# Nanobody substitutions at the interface with Immunity protein 53

## The starting design and its pose

The target was Immunity protein 53 of a polymorphic toxin system from Bacteroidota, possibly a single domain of it. Structures and binding outcomes alike were computed, and none was measured. Numbering is sequential along each chain, without an antibody scheme.

Target: MKIFISPLAKPDWAVDKDVFIEALRTNWKEVIINKIEDESRKYSFTWSITQNDKDVLEGKLDKDGSTFVLESEDYLLLYKCSLYCREFMPSTAHIIFYDENYSFNLELNDKLSKKDFIDVL

Starting nanobody: DVQLVESGGGLVQPGGSLRLSCAASGDTSRIILMGWYRQAPGKQRELVATIYPKGLANYADSVKGRFTISRDNAKNTVYLQMNSLRPEDTAVYYCNALSEGPGGEDIDYWGQGTLVTVSS

Co-folded model of the target and the binder:
């Protein structure tokens, strides 16, 4: 499943890339991070979480610092990583998650239960 | 509380097929993942397959292409279709449900198991 996590409205803020990357290294055992220095590229960095030499989750942050893209077949991990990404956005921002085809969209906040998240996927 | 009842186990020859069923009852509204595990004598319980509410399934490598997990959400029931059975598939098969507790904690529920014997 590929999902997008973005503000509902154009933000006046951006996720601090360097803070987020440092937190990834601290909180995730097997994470591979690729910085993208070319400002013409769509994403500023990517990361992947591995288990047994297999990628189980891939994440990206867009160059504007407002949209995360997550992809995983482990929906429990997808939920955990989604809430993790949310923590780096302003608590007052209206953040949604949605799929490529907009077959769902739902607010992502600290009141979203694991059940509610997984049931829409 | 969730109760899980397995059925469909039995004796089958190598190359044969069985279909296991697991009916969930009780407070099923918080179940987020269901699956099958198995335990052979003297071995640790191992994952066989899991399934999410909308049908995404995951399988152990040892059963890929031979076993199929499915679910009927209206009946709160999951199935394991086991084809091309081998003697090493002999085990007690347990249904599992992962539920979300009141505080967001993970709670695993287990059935009592159903025996599958594949005799060579």
């Amino acid at each position: 499943m590929k999902i997008f996590i973005s503000p509902l409205a154009k933000p006046d803020w951006a996720v601090d890339k360097d803070v987020f990357i440092e937190a990834l290294r601290t909180n995730w055992k097997e994470v591979i991070i690729n910085k993208i220095e070319d400002e013409s590229r769509k994403y500023s960095f990517t990361w992947s979480i591995t288990q047994n030499d297999k990628d189980v989750l891939e994440g990206k942050l867009d160059k504007d610092g407002s949209t995360f893209v997550l992809e995983s077949e482990d929906y429990l991990l997808l939920y955990k990583c989604s809430l993790y990404c949310r923590e780096f956005m302003p608590s007052t921002a209206h953040i949604i998650f949605y799929d490529e085809n907009y077959s769902f969209n739902l607010e992502l906040n600290d009141k979203l239960s694991k059940k509610d998240f997984i049931d829409v996927l | 509380d969730v109760q899980l009842v397995e059925s469909g186990g039995g004796l089958v020859q190598p190359g044969g097929s069985l279909r296991l069923s697991c009916a969930a009852s009780g407070d099923t509204s918080r179940i987020i993942l269901m699956g099958w595990y198995r335990q052979a004598p003297g071995k640790q319980r191992e994952l066989v397959a899991t399934i999410y509410p909308k049908g995404l399934a995951n399988y152990a490598d040892s059963v890929k292409g031979r076993f199929t997990i499915s679910r009927d959400n209206a009946k709160n029931t999951v199935y394991l279709q086991m084809n091309s059975l081998r003697p090493e598939d002999t085990a007690v098969y347990y249904c599992n449900a992962l539920s979300e507790g009141p505080g967001g904690e993970d709670i695993d529920y287990w059935g009592q198991g159903t025996l599958v014997t594949v005799s060579s």

The nanobody used all three CDR loops. CDR1 lay against the target's helical K114 and K115, and CDR3 reached those lysines and L76. CDR2 spanned the target's E73, Y75, I118, V120 and L121. Each design was built from, and compared with, the best one so far, called the incumbent. Substitutions always refer to the nanobody.

## CDR2 and the neighboring CDR1

The first design was S29→F + Y52→D + L56→I. S29 had grazed the target's K115, Y52 had packed against Y75 and I118 and hydrogen-bonded to the Y75 backbone, and L56 had rested on E73 and Y75. It was predicted to bind far worse, and no reliable pose emerged. Exchanging a ring for a charge beside nonpolar side chains may have contributed.

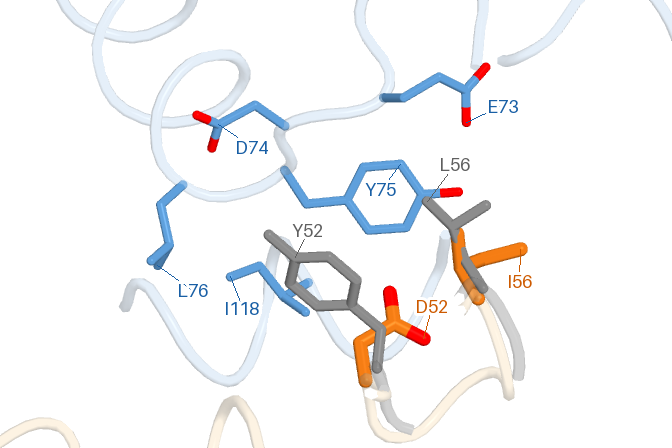
Y52→D and L56→I laid onto the earlier pose near target E73, Y75 and I118, with old side chains gray, new ones orange and target residues blue. Dashes in these pictures mark polar contacts in a single prediction; some don't hold up in repeat predictions, and the text doesn't count them.

I32→A + P53→W replaced residues that had packed against the target's K114 and K115, and I118, respectively. Predicted affinity fell sharply, and the nanobody could not be placed with confidence. Alanine may have left a gap, or tryptophan may have crowded the loop.

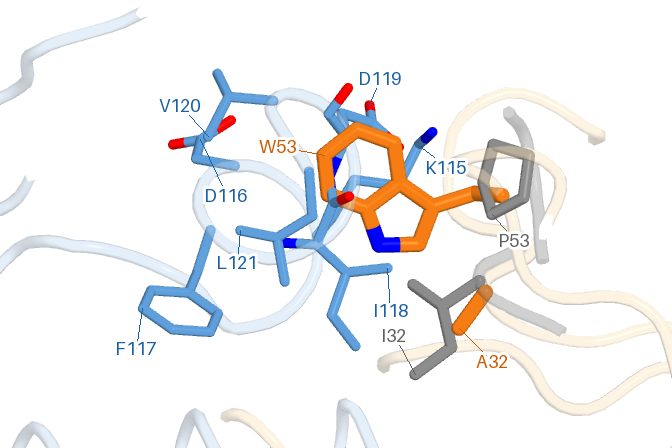
P53→W and I32→A laid onto the earlier pose near target K115 and I118.

Y52→I + L56→T altered both residues resting on the target's Y75. The pair was expected to hurt greatly and gave no dependable pose. Isoleucine kept position 52 hydrophobic but lacked tyrosine's flat ring and hydroxyl.

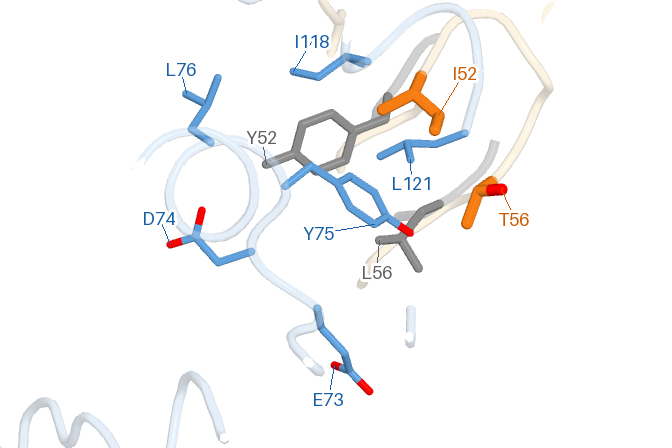
Y52→I and L56→T near target E73, Y75 and I118.

N58→M changed a CDR2 residue in marginal contact with the target's E73. This design was predicted to bind worse. Methionine remained peripheral. Elsewhere, I32 gained packing on I118, but R30 lost its packing on K115 and E100 its bond to that residue's backbone, suggesting a small shift in pose.

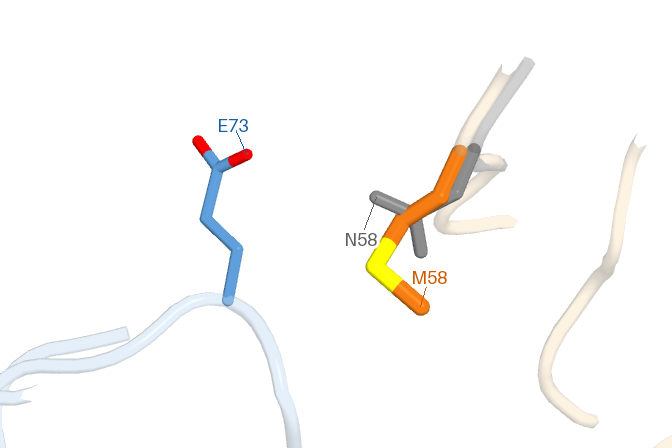
N58→M beside target E73.

L33→F + Y52→E + K54→R involved a light contact with the target's L76, the tyrosine on Y75, and a lysine that bonded to the V120 backbone and packed against L121. Predicted affinity decreased greatly, leaving no credible pose. Loss of the tyrosine was again a plausible, unisolated cause.

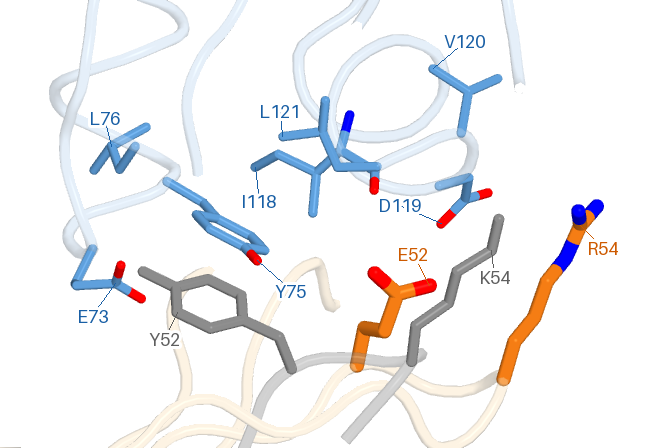
Y52→E and K54→R near target Y75, V120 and L121.

## CDR3 at the target's K114

In G104→R + D106→N, the glycine had bonded to the target's K114 through its backbone, and the aspartate had formed a salt bridge with that lysine. The design was predicted to bind better and became the incumbent. R104 kept the backbone bond, packed against K111 and hydrogen-bonded to the backbone of D110 and K111. N106 retained a hydrogen bond to K114, while E100 gained a salt bridge to it and a bond to S113. I32 also reached I118. Arginine's long reach to loop carbonyls probably helped, although neither substitution was tested alone.

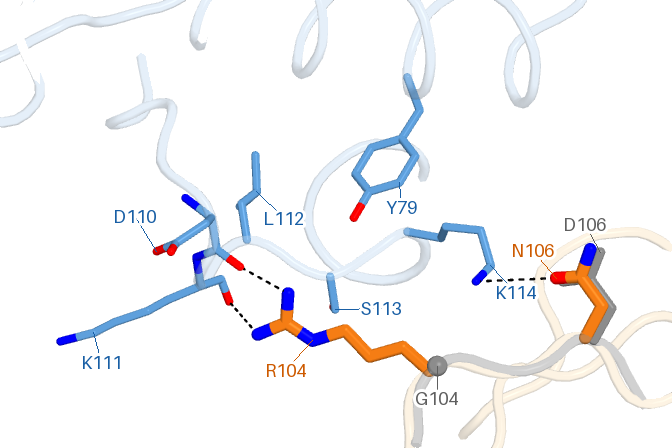
G104→R and D106→N near target D110, K111 and K114.

## Around the target's Y75 and L76

L33→G removed a CDR1 side chain that only brushed the target's L76. It was expected to reduce affinity. Glycine made no steady contact, and Y52 lost its packing on I118, so the leucine may have supported the neighboring loop.

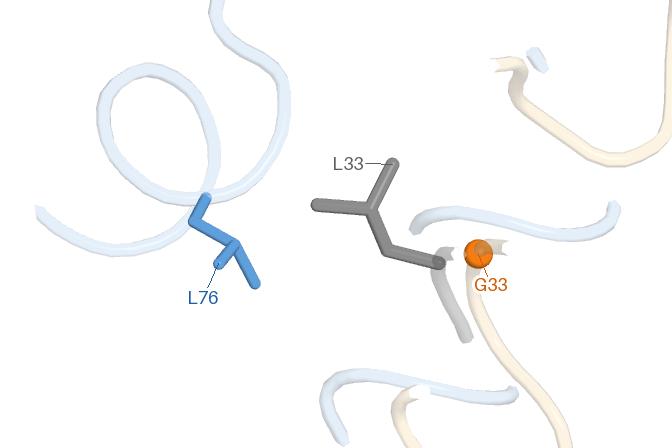
L33→G near target L76.

Y52→S removed the ring lying on the target's Y75 and I118. The design was predicted to bind far worse and had no reliable pose. This single substitution showed that a small hydroxyl-bearing residue could not stand in for tyrosine, probably because both packing and reach were needed.

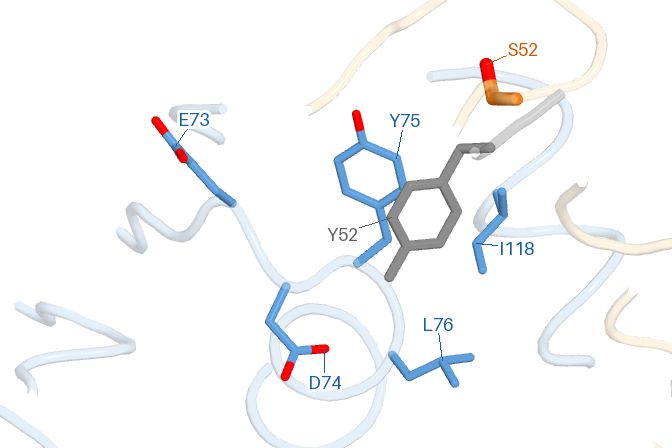
Y52→S near target Y75 and I118.

L56→G removed the side chain packed against the target's E73 and Y75. Predicted affinity increased, and the substitution was carried forward. G56 scarcely met Y75, but N58 gained a bond to the E73 backbone and the nanobody's K54 gained packing on V120. Less bulk or greater backbone freedom may have let CDR2 settle closer.

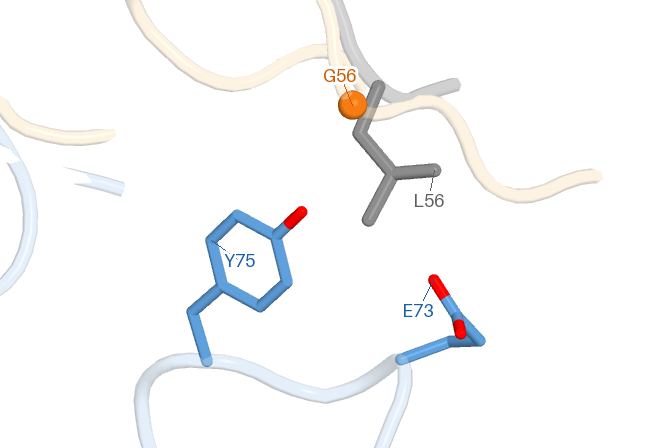
L56→G beside target E73 and Y75.

K54→Y + N58→A + L98→N replaced the lysine on the target's V120 and L121, the asparagine bonded to E73, and a CDR3 leucine grazing L76. The combination was expected to hurt severely and yielded no trustworthy pose. Disrupting backbone bonds on both sides of CDR2 was a possible cause.

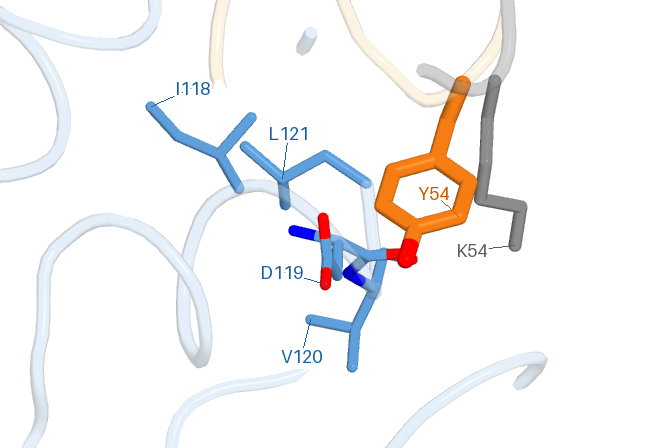
K54→Y laid onto the earlier pose near target V120 and L121.

## Both sides of the target's K114–I118 helix

R30→E + I32→V + R104→Y changed residues that had packed against the target's K115, against K114, K115 and I118, and against K111, respectively. R104 had also bonded to the D110 and K111 backbone. Predicted affinity decreased. E30 only skimmed K115 despite its complementary charge, and V32 packed on K115 alone. Y104 lay on S113 and kept its backbone bond to K114 but lost the loop bonds. Thinner contact on both sides probably accounted for the decline.

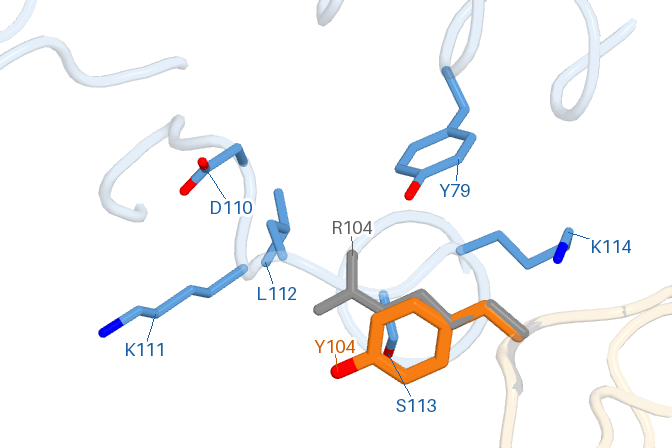
R104→Y near target D110, K111, S113 and K114.

I32→L + M34→R + N58→M involved the isoleucine on the target's helix, a CDR1 methionine without steady contact, and the asparagine bonded to E73. The design was predicted to bind better and replaced the incumbent. L32 packed on K114 and K115 but not I118, R34 made no steady contact, and M58 packed on E73 and D74. L33 gained packing on L76 and Y52 a bond to the E73 backbone, while R30 left K115. N58→M alone had been expected to hurt earlier, so its effect may have depended on G56, or its partners may have outweighed it.

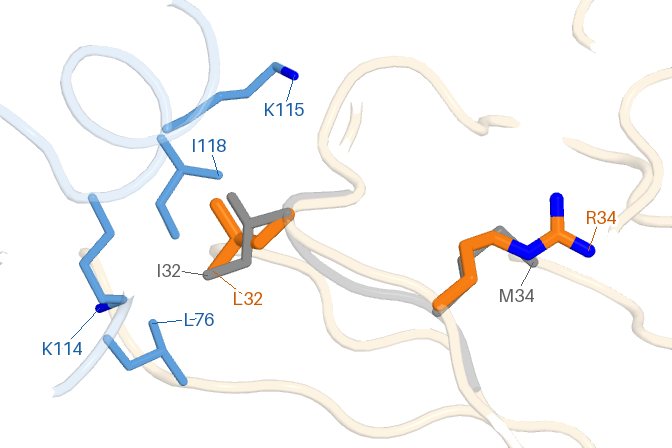
I32→L and M34→R near target L76, K114 and K115.

I31→V + Y52→R altered a residue whose backbone bonded to the target's K115, and the tyrosine now bonded to the backbone of both E73 and Y75. Predicted affinity dropped steeply, with no convincing pose. Valine could in principle keep a backbone bond, making the lost tyrosine the likelier cause.

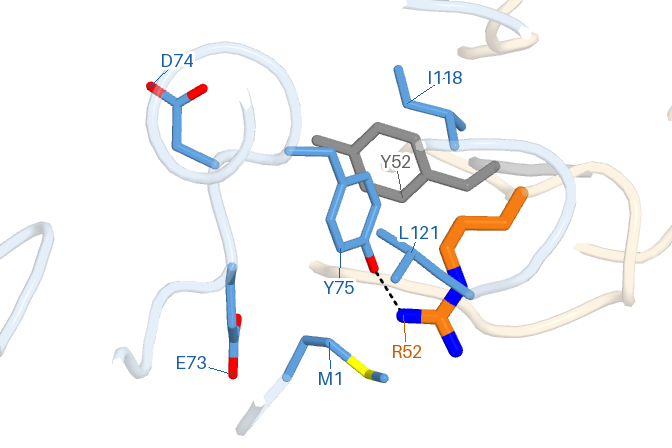
Y52→R near target E73, D74 and Y75.

L32→I + G56→A + R104→G changed the leucine on the target's K114 and K115, the glycine near Y75, and the arginine on D110, K111 and S113. The design was predicted to bind worse. I32 regained I118, A56 packed on Y75 and L98 on L76, but G104 kept only its backbone bond to K114, and I31 lost its bond to K115. The added packing apparently did not compensate for the lost hydrogen bonds.

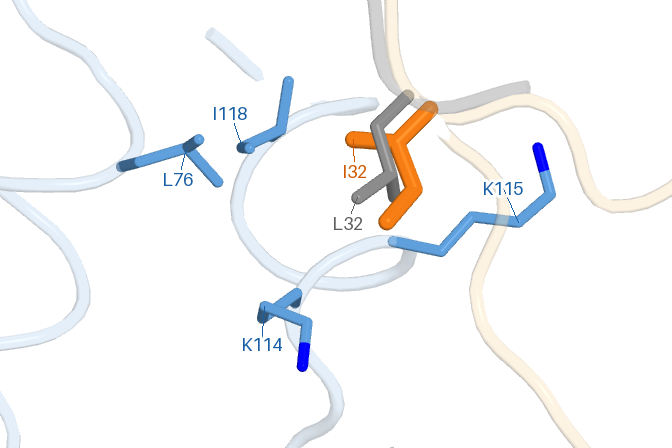
L32→I near target K114, K115 and I118.

## CDR3 and the edge of CDR2

E100→Y replaced a glutamate that bonded to the target's S113 and the K114 and K115 backbone, while packing and forming a salt bridge with K114. It was expected to reduce affinity greatly, and no reliable pose was found. A carboxylate suits the exposed amide groups and lysine at the start of a helix, and a neutral ring probably could not reproduce that network.

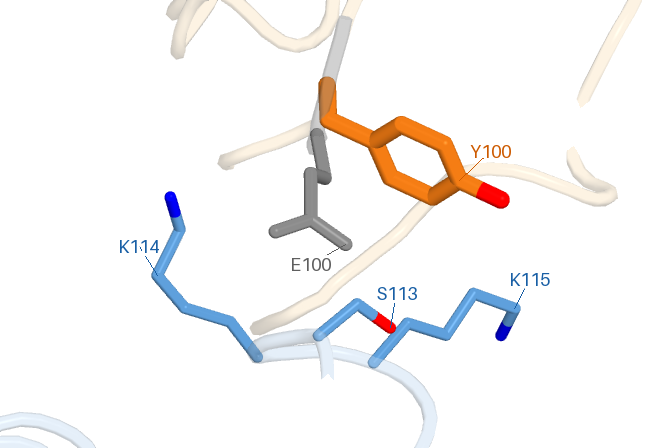
E100→Y laid onto the earlier pose near target S113, K114 and K115.

G56→I + L98→R enlarged residues in light contact with the target's Y75 and L76, respectively. This design was predicted to bind far worse. Both contacts stayed marginal. L32 gained I118, but M58 lost D74 and S29 lost a backbone bond to K115. These modest changes did not explain the size of the decline.

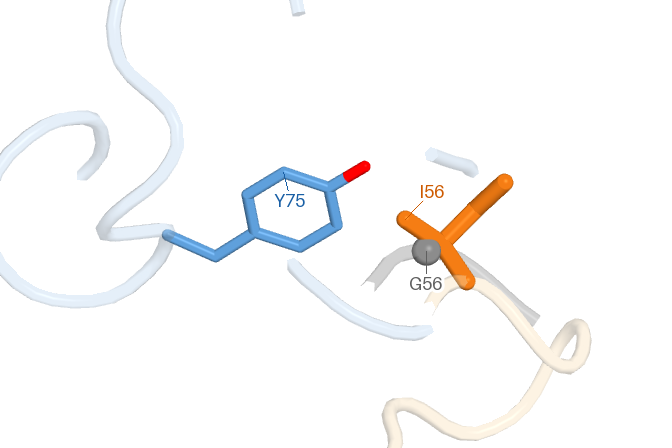
G56→I beside target Y75.

## What the target favored

The best design carried I32→L + M34→R + L56→G + N58→M + G104→R + D106→N and was predicted to bind far better than the start.

Final nanobody: DVQLVESGGGLVQPGGSLRLSCAASGDTSRILLRGWYRQAPGKQRELVATIYPKGGAMYADSVKGRFTISRDNAKNTVYLQMNSLRPEDTAVYYCNALSEGPGRENIDYWGQGTLVTVSS

Its confidently modelled interface also included a salt bridge from framework D61 to the target's own K54.

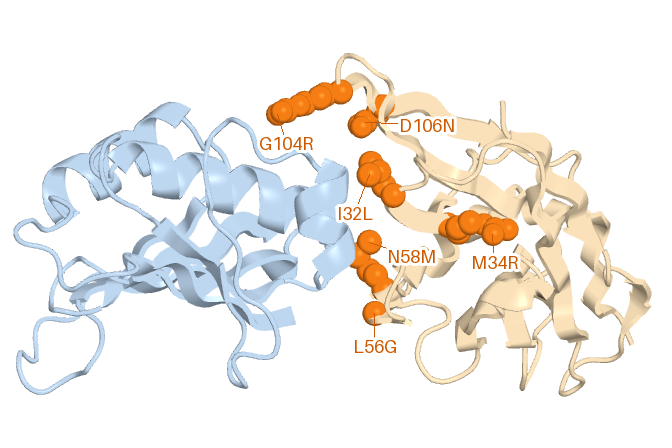
The final complex, with the target pale blue, the nanobody pale orange and side chains that differ from the start as orange spheres.

The predictions favored two nanobody anchors, each supported by a single substitution: tyrosine at 52 against the target's Y75, and glutamate at 100 against S113, K114 and K115. They also favored glycine over leucine at 56, and leucine over glycine at 33 beside the target's L76.

Evidence from combined substitutions favored arginine at 104 reaching the target's D110 and K111 backbone, asparagine at 106 on K114, and leucine or isoleucine at 32 along the helix lysines. The nanobody's P53 and K54 covered I118, V120 and L121 and were replaced only in combinations, while the value of M58 and R34 remained uncertain.

The predictions argued against replacing Y52 with small, aliphatic or charged residues, putting an aromatic ring at 100, stripping the side chain from 33, or restoring bulk at 56.